The target is the DUF5655 domain-containing protein of Tetragenococcus halophilus.

Target sequence: YKTKRVLFVSFVKKVKKAIEFNAGPDLAMDYPIFLCAKLELISKGNEESQALYHSIKQAILDWDPNIQVTANKHYVSFKRKTNFCDIAIQKKQVKIWLNAKMGDLDDSQNIFRDVTNIGHYGNGDYEVSIQYDTNVEYILSVIKQAWMRGK

Starting binder sequence: SIEEAEKELKEVRKEVDEVIMKFVKVFVSDDDDDEEVDEEKEKLAEKAKSLGDKLIYIMIYLKKNGADPALISRAVNVLIELAAVLEKLKS

Predicted structure:
């Protein structure tokens, strides 16, 4: 175990050097904070909330594998050039914000809440809280509109 | 080929997501004295190491062969997510 741990620590250093070399020195200096932030955000959810988040993430990345997924202080951001969707993983639910002005998206089922004048995390006027039994395909159809508008 | 490397990156992305899901379950337990938890942590460490080696190879291959910077960036982002798991398993 001790020998395996020494080899494992060496491997972790190899990984960090590979990230530093490929991402540049400025991003490398922030790696310890960045490395932990995403796990911290995901770990706030129960098993179902985490699975729901990963399902949504996979679907979004299937649209365009080049979409960047980054961790902010309170949520995970999905970005093209700017973020179009921000997601907070909560204990029993997943909360989603879409970066669009209210009225710009076709939310025919009126599932998203207008948060224009409410203090909230995430960018934009659209907010929804969903659970594992939610119709994810409909939610994704609205997220896709924000993705297409975000350029 | 670059196309084969992109296909392998897609598979590695899925495996990294599975490792993250399993890791959060094990790490949230916060029971370092549980022998079953220690075995699961060791399995996750071995899987994460295997995936990390694959990602590093893919990144080097893509850079050597002049792949689109966006594709290289995808590989780097997957490695960053995996590195978060590696840091927690190291400590």
């Amino acid at each position: 175990y001790k020998t395996k741990r020494v080899l494992f620590v060496s491997f972790v250093k190899k990984v960090k050097k590979a990230i530093e070399f490929n991402a540049g020195p400025d991003l490398a200096m922030d790696y310890p904070i960045f490395l932990c932030a995403k796990l911290e955000l995901i770990s706030k959810g129960n098993e179902e909330s985490q699975a729901l988040y990963h399902s949504i993430k996979q679907a979004i990345l299937d649209w365009d594998p080049n979409i960047q997924v980054t961790a902010n202080k309170h949520y995970v951001s999905f970005k093209r050039k700017t973020n179009f969707c921000d997601i907070a993983i909560q204990k029993k639910q997943v909360k989603i914000w879409l970066n669009a002005k209210m009225g710009d998206l076709d939310d025919s089922q009126n599932i998203f809440r207008d948060v224009t004048n409410i203090g909230h995390y995430g960018n934009g006027d659209y907010e929804v809280s969903i659970q594992y039994d939610t119709n994810v395909e409909y939610i994704l159809s609205v997220i896709k509109q924000a993705w297409m508008r975000g350029k | 080929s670059i196309e084969e490397a992109e296909k392998e990156l897609k598979e590695v992305r899925k495996e990294v997501d599975e490792v993250i899901m399993k890791f959060v379950k094990v790490f949230v337990s916060d029971d370092d004295d549980d022998e079953e938890v220690d075995e699961e942590k060791e399995k996750l460490a071995e899987k994460a190491k295997s995936l990390g080696d694959k990602l590093i190879y893919i990144m080097i291959y893509l850079k050597k062969n002049g792949a689109d910077p966006a594709l290289i960036s995808r590989a780097v982002n997957v490695l960053i997510e995996l590195a978060a798991v590696l840091e927690k398993l190291k400590s």

All structures and binding effects described here come from computation, not from measurement.

What do K88H and K90S do to the starting binder? Both lysines sit in its third helix, and neither has known contacts, since the start cannot be placed reliably on the target. Computed binding goes down, and the start remains the current lead. The variant cannot be placed either, so no contacts explain the drop.

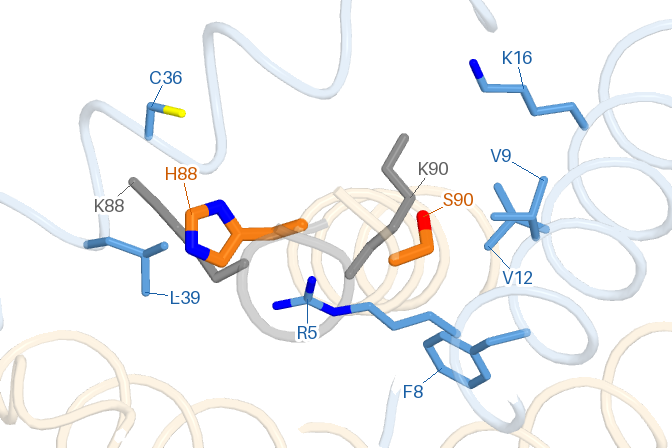
K88H and K90S are shown near target Arg5, Phe8 and Cys36, with old side chains gray, new ones orange and target residues blue. The close-ups each come from a single predicted structure, whose polar contacts are dashed; only those that persist from model to model count as bonds in the text.

How does the start respond to V28Y in helix 1 and R74Q in helix 3, two more positions without known contacts? This design ranks far higher and becomes the current lead, now with a well-defined pose. Binder Tyr28 hydrogen-bonds to target Glu40 and rests against Ser43, while binder Gln74 only grazes target Leu61 and Pro65. Tyrosine's reach and hydroxyl may help anchor the first helix, but the mutations arrive together, so neither can take sole credit.

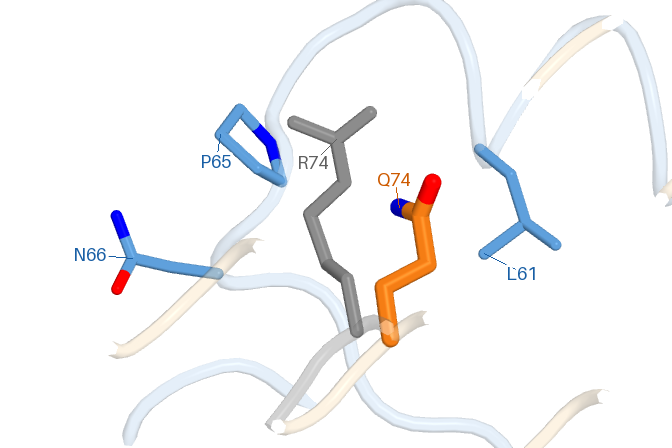
R74Q is shown beside target Leu61, Pro65 and Asn66.

What happens when D53L and A70I are added? Binder Asp53, in helix 2, touches target Phe11 and forms a salt bridge with Lys14; binder Ala70, in helix 3, meets the target loop at Pro65 and Asn66. Computed binding falls sharply, and the pose becomes uncertain. Leucine cannot replace the charge pair, and isoleucine may crowd the loop.

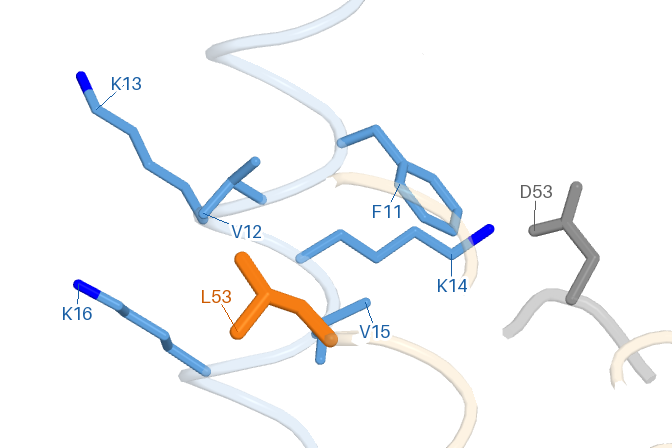
D53L is overlaid on the lead's pose near target Phe11 and Lys14.

How do V24K and I56Y fare? Binder Val24, in helix 1, lies against target Ser43, and binder Ile56, in helix 2, against target Lys14, Val15 and Ala18. The design scores far below the current lead, with no dependable pose. A long charged chain or a broad ring may fit poorly where a compact hydrophobic residue sat.

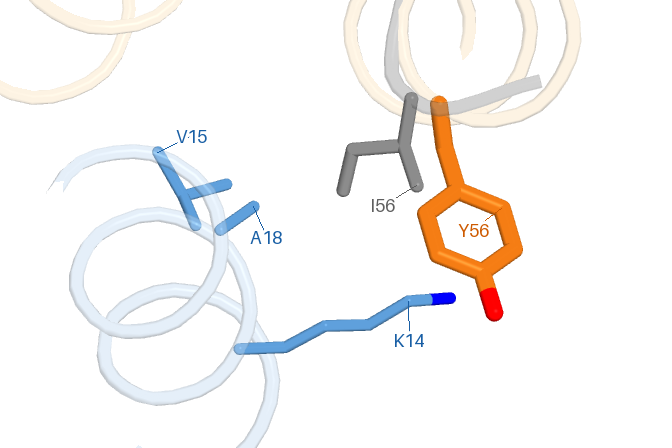
I56Y is overlaid on the lead's pose beside target Lys14, Val15 and Ala18.

What comes of M21W with E81K? Binder Met21, in helix 1, lies along target Gln50, Ala51 and His54. Binder Glu81, in helix 3, forms salt bridges with target Lys38 and Lys57. This pair ranks much lower and leaves the binder's placement unresolved. The charge reversal probably turns attraction into repulsion, and rigid tryptophan may not follow the surface as methionine does.

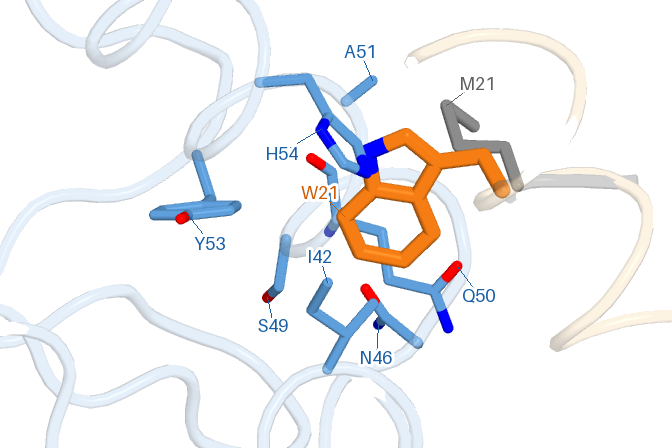
M21W is overlaid on the lead's pose near target Gln50, Ala51 and His54.

What is the effect of L71V and L89A in helix 3? Binder Leu71 touches target Pro65, and binder Leu89 touches target Phe8. Computed binding drops steeply. Both smaller residues keep their partners, and binder Lys63 gains a hydrogen bond to the backbone of target Phe21. However, binder Ile20 and Val85 lose target Leu39, and binder Leu86 loses target Val15. Shorter side chains may loosen the wider packing, though the local contacts do not explain so large a fall.

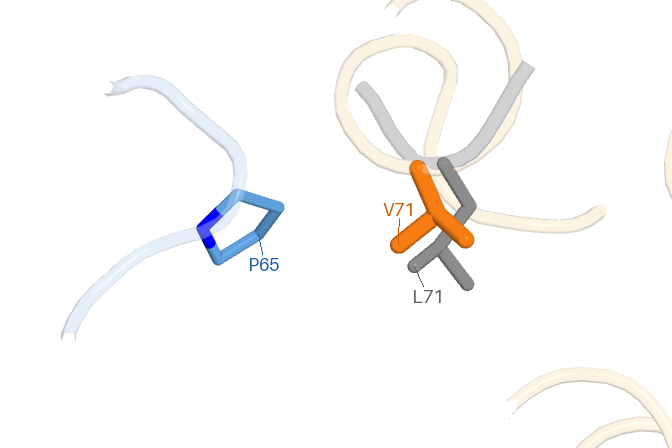
L71V is shown next to target Pro65.

Where do V76W and L86Y, also in helix 3, leave the design? Binder Val76 sits against target Asn22 and Ala23, and binder Leu86 against target Phe8, Phe11 and Val15. It ranks lower, and the pose moves. Binder Trp76 reaches target Val15, Ile19 and Met29, but Tyr86 finds no stable partner. New contacts form elsewhere, including with target Asp62, while others with Leu39 and Phe8 disappear. The rings may be too large for the original arrangement.

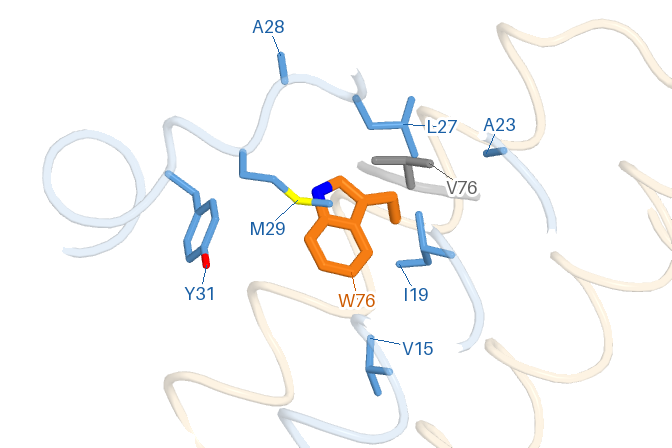
V76W is shown among target Val15, Ile19 and Met29.

What follows from K63Y and I80F? Binder Lys63, in helix 2, hydrogen-bonds to target Asn22, and binder Ile80, in helix 3, nestles against target Ile19, Leu27 and Tyr31. The result scores well below the current lead. The binder shifts, putting its Tyr63 on target Phe8 and its Phe80 on target Val15, Tyr31 and Leu35. Links to target His54, Gln50 and Lys4 are lost, suggesting that the rings are accommodated at the expense of the rest of the interface.

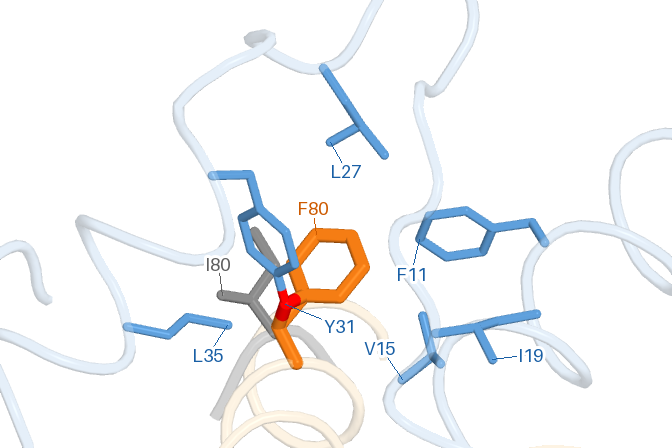
I80F is shown with target Val15, Ile19, Tyr31 and Leu35.

How about K63E with A70L? Binder Lys63 donates a hydrogen bond to target Asn22, and binder Ala70 adjoins target Pro65 and Asn66. Computed binding goes down a long way, and no reliable pose remains. Glutamate, unlike lysine, cannot normally donate that bond. Leucine, like isoleucine earlier, may be too bulky beside the loop.

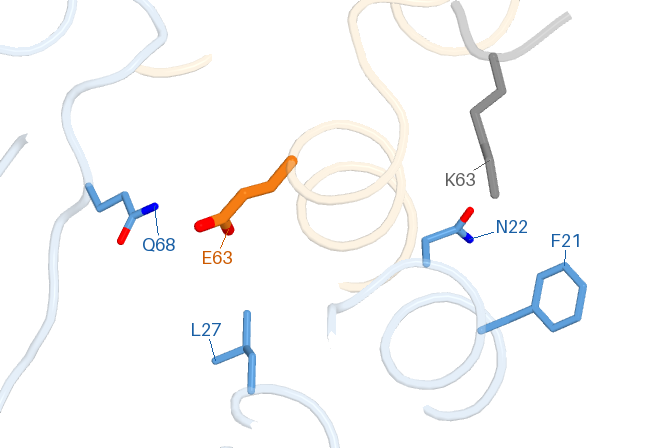
K63E is overlaid on the lead's pose near target Phe21 and Asn22.

What do K14H and A83S bring? Binder Lys14, in helix 1, touches target Gln58, while binder Ala83, in helix 3, only just reaches target Val15, Ile19 and Leu35. The design ranks lower. Binder His14 adds a hydrogen bond to target Gln58, and binder Lys25 meets target Glu47, but other contacts with target Leu39 and Leu35 are lost. Binder Ser83 remains barely in contact, and its hydroxyl probably suits this hydrophobic patch poorly.

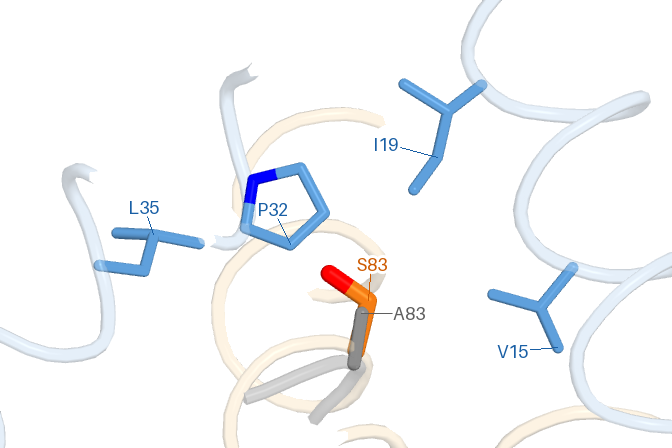
A83S is shown facing target Val15, Ile19 and Leu35.

How does helix 3 take L71R and E87D? Binder Leu71 rests on target Pro65; binder Glu87 lies against target Lys16 and Leu35 and pairs with the lysine's charge. Computed binding declines. Binder Arg71 still meets the proline and Asp87 keeps the salt bridge, but the packing at position 87 is gone, and binder Met59 leaves target Ala18. Aspartate seems too short to provide both charge and surface contact.

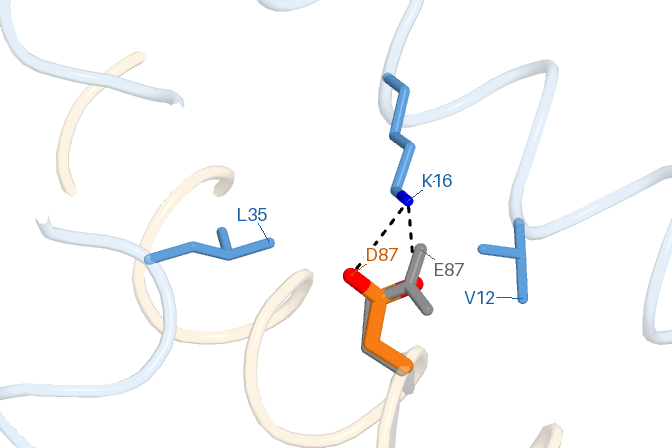
E87D is shown near target Lys16 and Leu35.

What changes with A45G and V76L? Binder Ala45, in helix 2, touches target Phe8, and binder Val76 touches target Asn22 and Ala23. This design scores below the current lead. Binder Gly45 only brushes the ring, and Leu76 trades target Ala23 for Ile19. Binder Ile80 swaps target Tyr31 for Leu35, and contacts with target Ala18 and Leu39 are lost. Removing the methyl group may weaken both packing and helix, while the larger leucine may displace its neighbors.

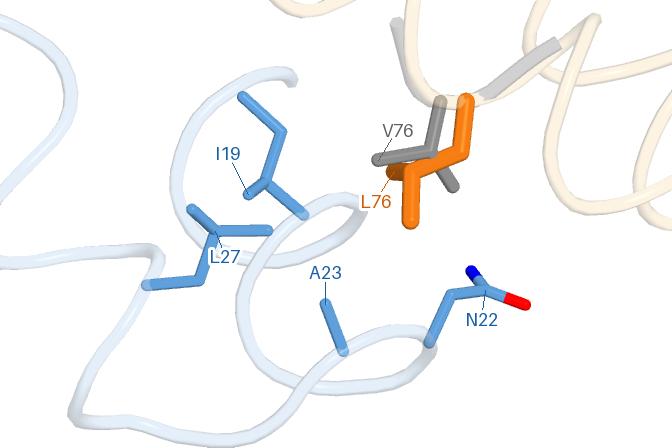
V76L is shown beside target Ile19, Asn22 and Ala23.

What results from A70G and A83L? Binder Ala70 abuts target Pro65 and Asn66, whereas binder Ala83 scarcely reaches target Val15, Ile19 and Leu35. Computed binding goes up, and this design becomes the current lead, keeping Tyr28 and Gln74. Binder Leu83 packs against target Val15, Lys16, Ile19, Tyr31 and Leu35, although binder Glu87 loses Leu35. Binder Gly70 makes only light contact with the loop, and Gln74 settles onto target Pro65. Leucine plausibly fills an empty hydrophobic space while glycine leaves room at the loop, but their contributions cannot be separated.

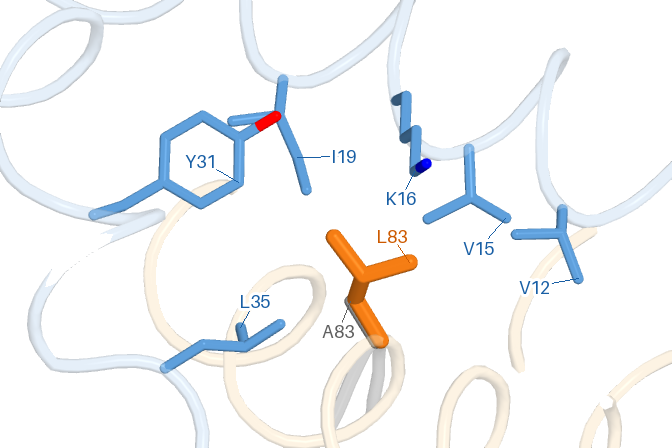
A83L is shown among target Val15, Lys16, Ile19, Tyr31 and Leu35.

How does this lead respond to K10H and L83F? Binder Lys10, in helix 1, forms a salt bridge with target Asp62, and binder Leu83 occupies the patch around target Ile19 and Leu35. The variant ranks lower. Binder His10 loses the bridge and only skims target Gln58 and Asp62. Binder Phe83 keeps leucine's partners and adds target Val12, yet contacts elsewhere with target Leu39 and Cys36 vanish, as does binder Glu87's bridge to target Lys16. The lost charge pairs may matter, and the ring may overfill the patch.

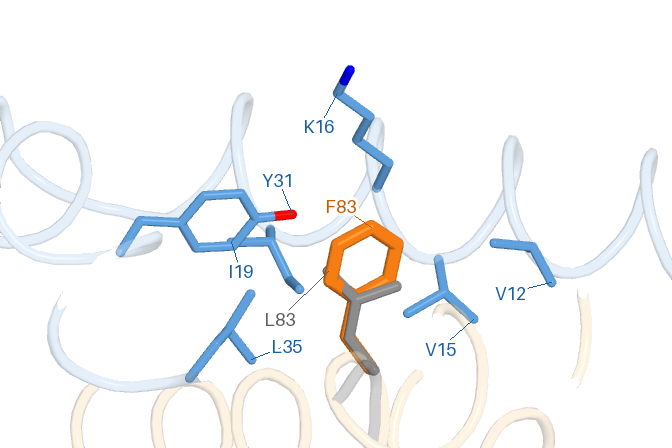
L83F is shown with target Val12, Val15, Ile19, Tyr31 and Leu35.

What do L86M and K90A do in helix 3? Binder Leu86 contacts target Phe8, Phe11 and Val15. Binder Lys90 lies on target Phe8 and Val9, hydrogen-bonds through its backbone to target Arg5, and sits near the like-charged target Lys16. Computed binding goes down. Binder Met86 keeps the same partners, and Ala90 retains the backbone bond and target Phe8 but loses Val9. Contacts are gained elsewhere with target Phe11, Lys16 and Arg5, and lost with Leu39, Pro65 and Cys36. The lost packing may outweigh any relief from charge repulsion.

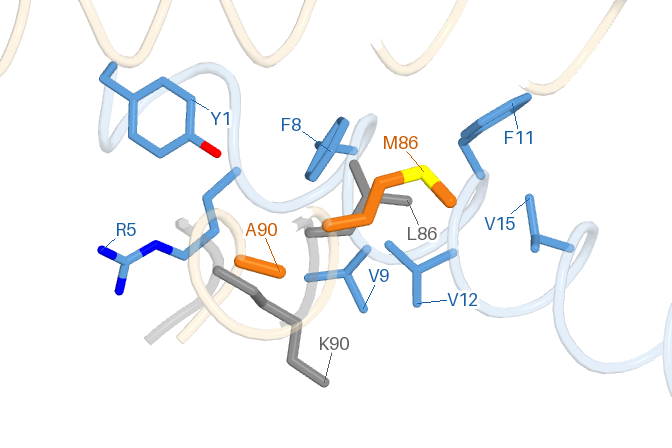
L86M and K90A are shown near target Arg5, Phe8, Val9, Phe11 and Val15.

The best design overall carries V28Y, R74Q, A70G and A83L. It ranks far above the start, and its interface is predicted with confidence.

Final binder sequence: SIEEAEKELKEVRKEVDEVIMKFVKVFYSDDDDDEEVDEEKEKLAEKAKSLGDKLIYIMIYLKKNGADPGLISQAVNVLIELLAVLEKLKS

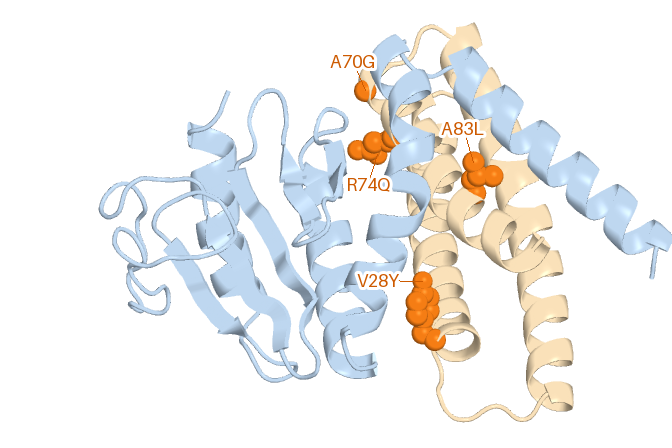
The final complex shows the target in pale blue, the binder in pale orange and the side chains that differ from the start as orange spheres.

The predictions favor medium-sized aliphatic side chains against the target's hydrophobic surface: binder Ile56, Ile80, Leu83, Leu86 and Leu89 cover the stretch from target Phe8 to Leu35. Binder Ile20 and Val85 hold target Leu39, a contact often lost in lower-ranked designs. They also favor Tyr28 at target Ser43, flexible Met21 at target His54, compact Val76 at target Asn22, and Gln74, Leu71 and a tiny residue 70 at the target's Pro65 loop.

Among polar contacts, they favor acidic binder residues 53, 81 and 87 opposite the target's lysines, binder Lys10 opposite target Asp62, and a hydrogen-bond donor at position 63 for target Asn22. They weigh against bulk at position 70, aromatic rings at 56, 76, 80, 83 and 86, and removing or reversing paired charges. Because every design changes two residues, these preferences for single positions remain inferences.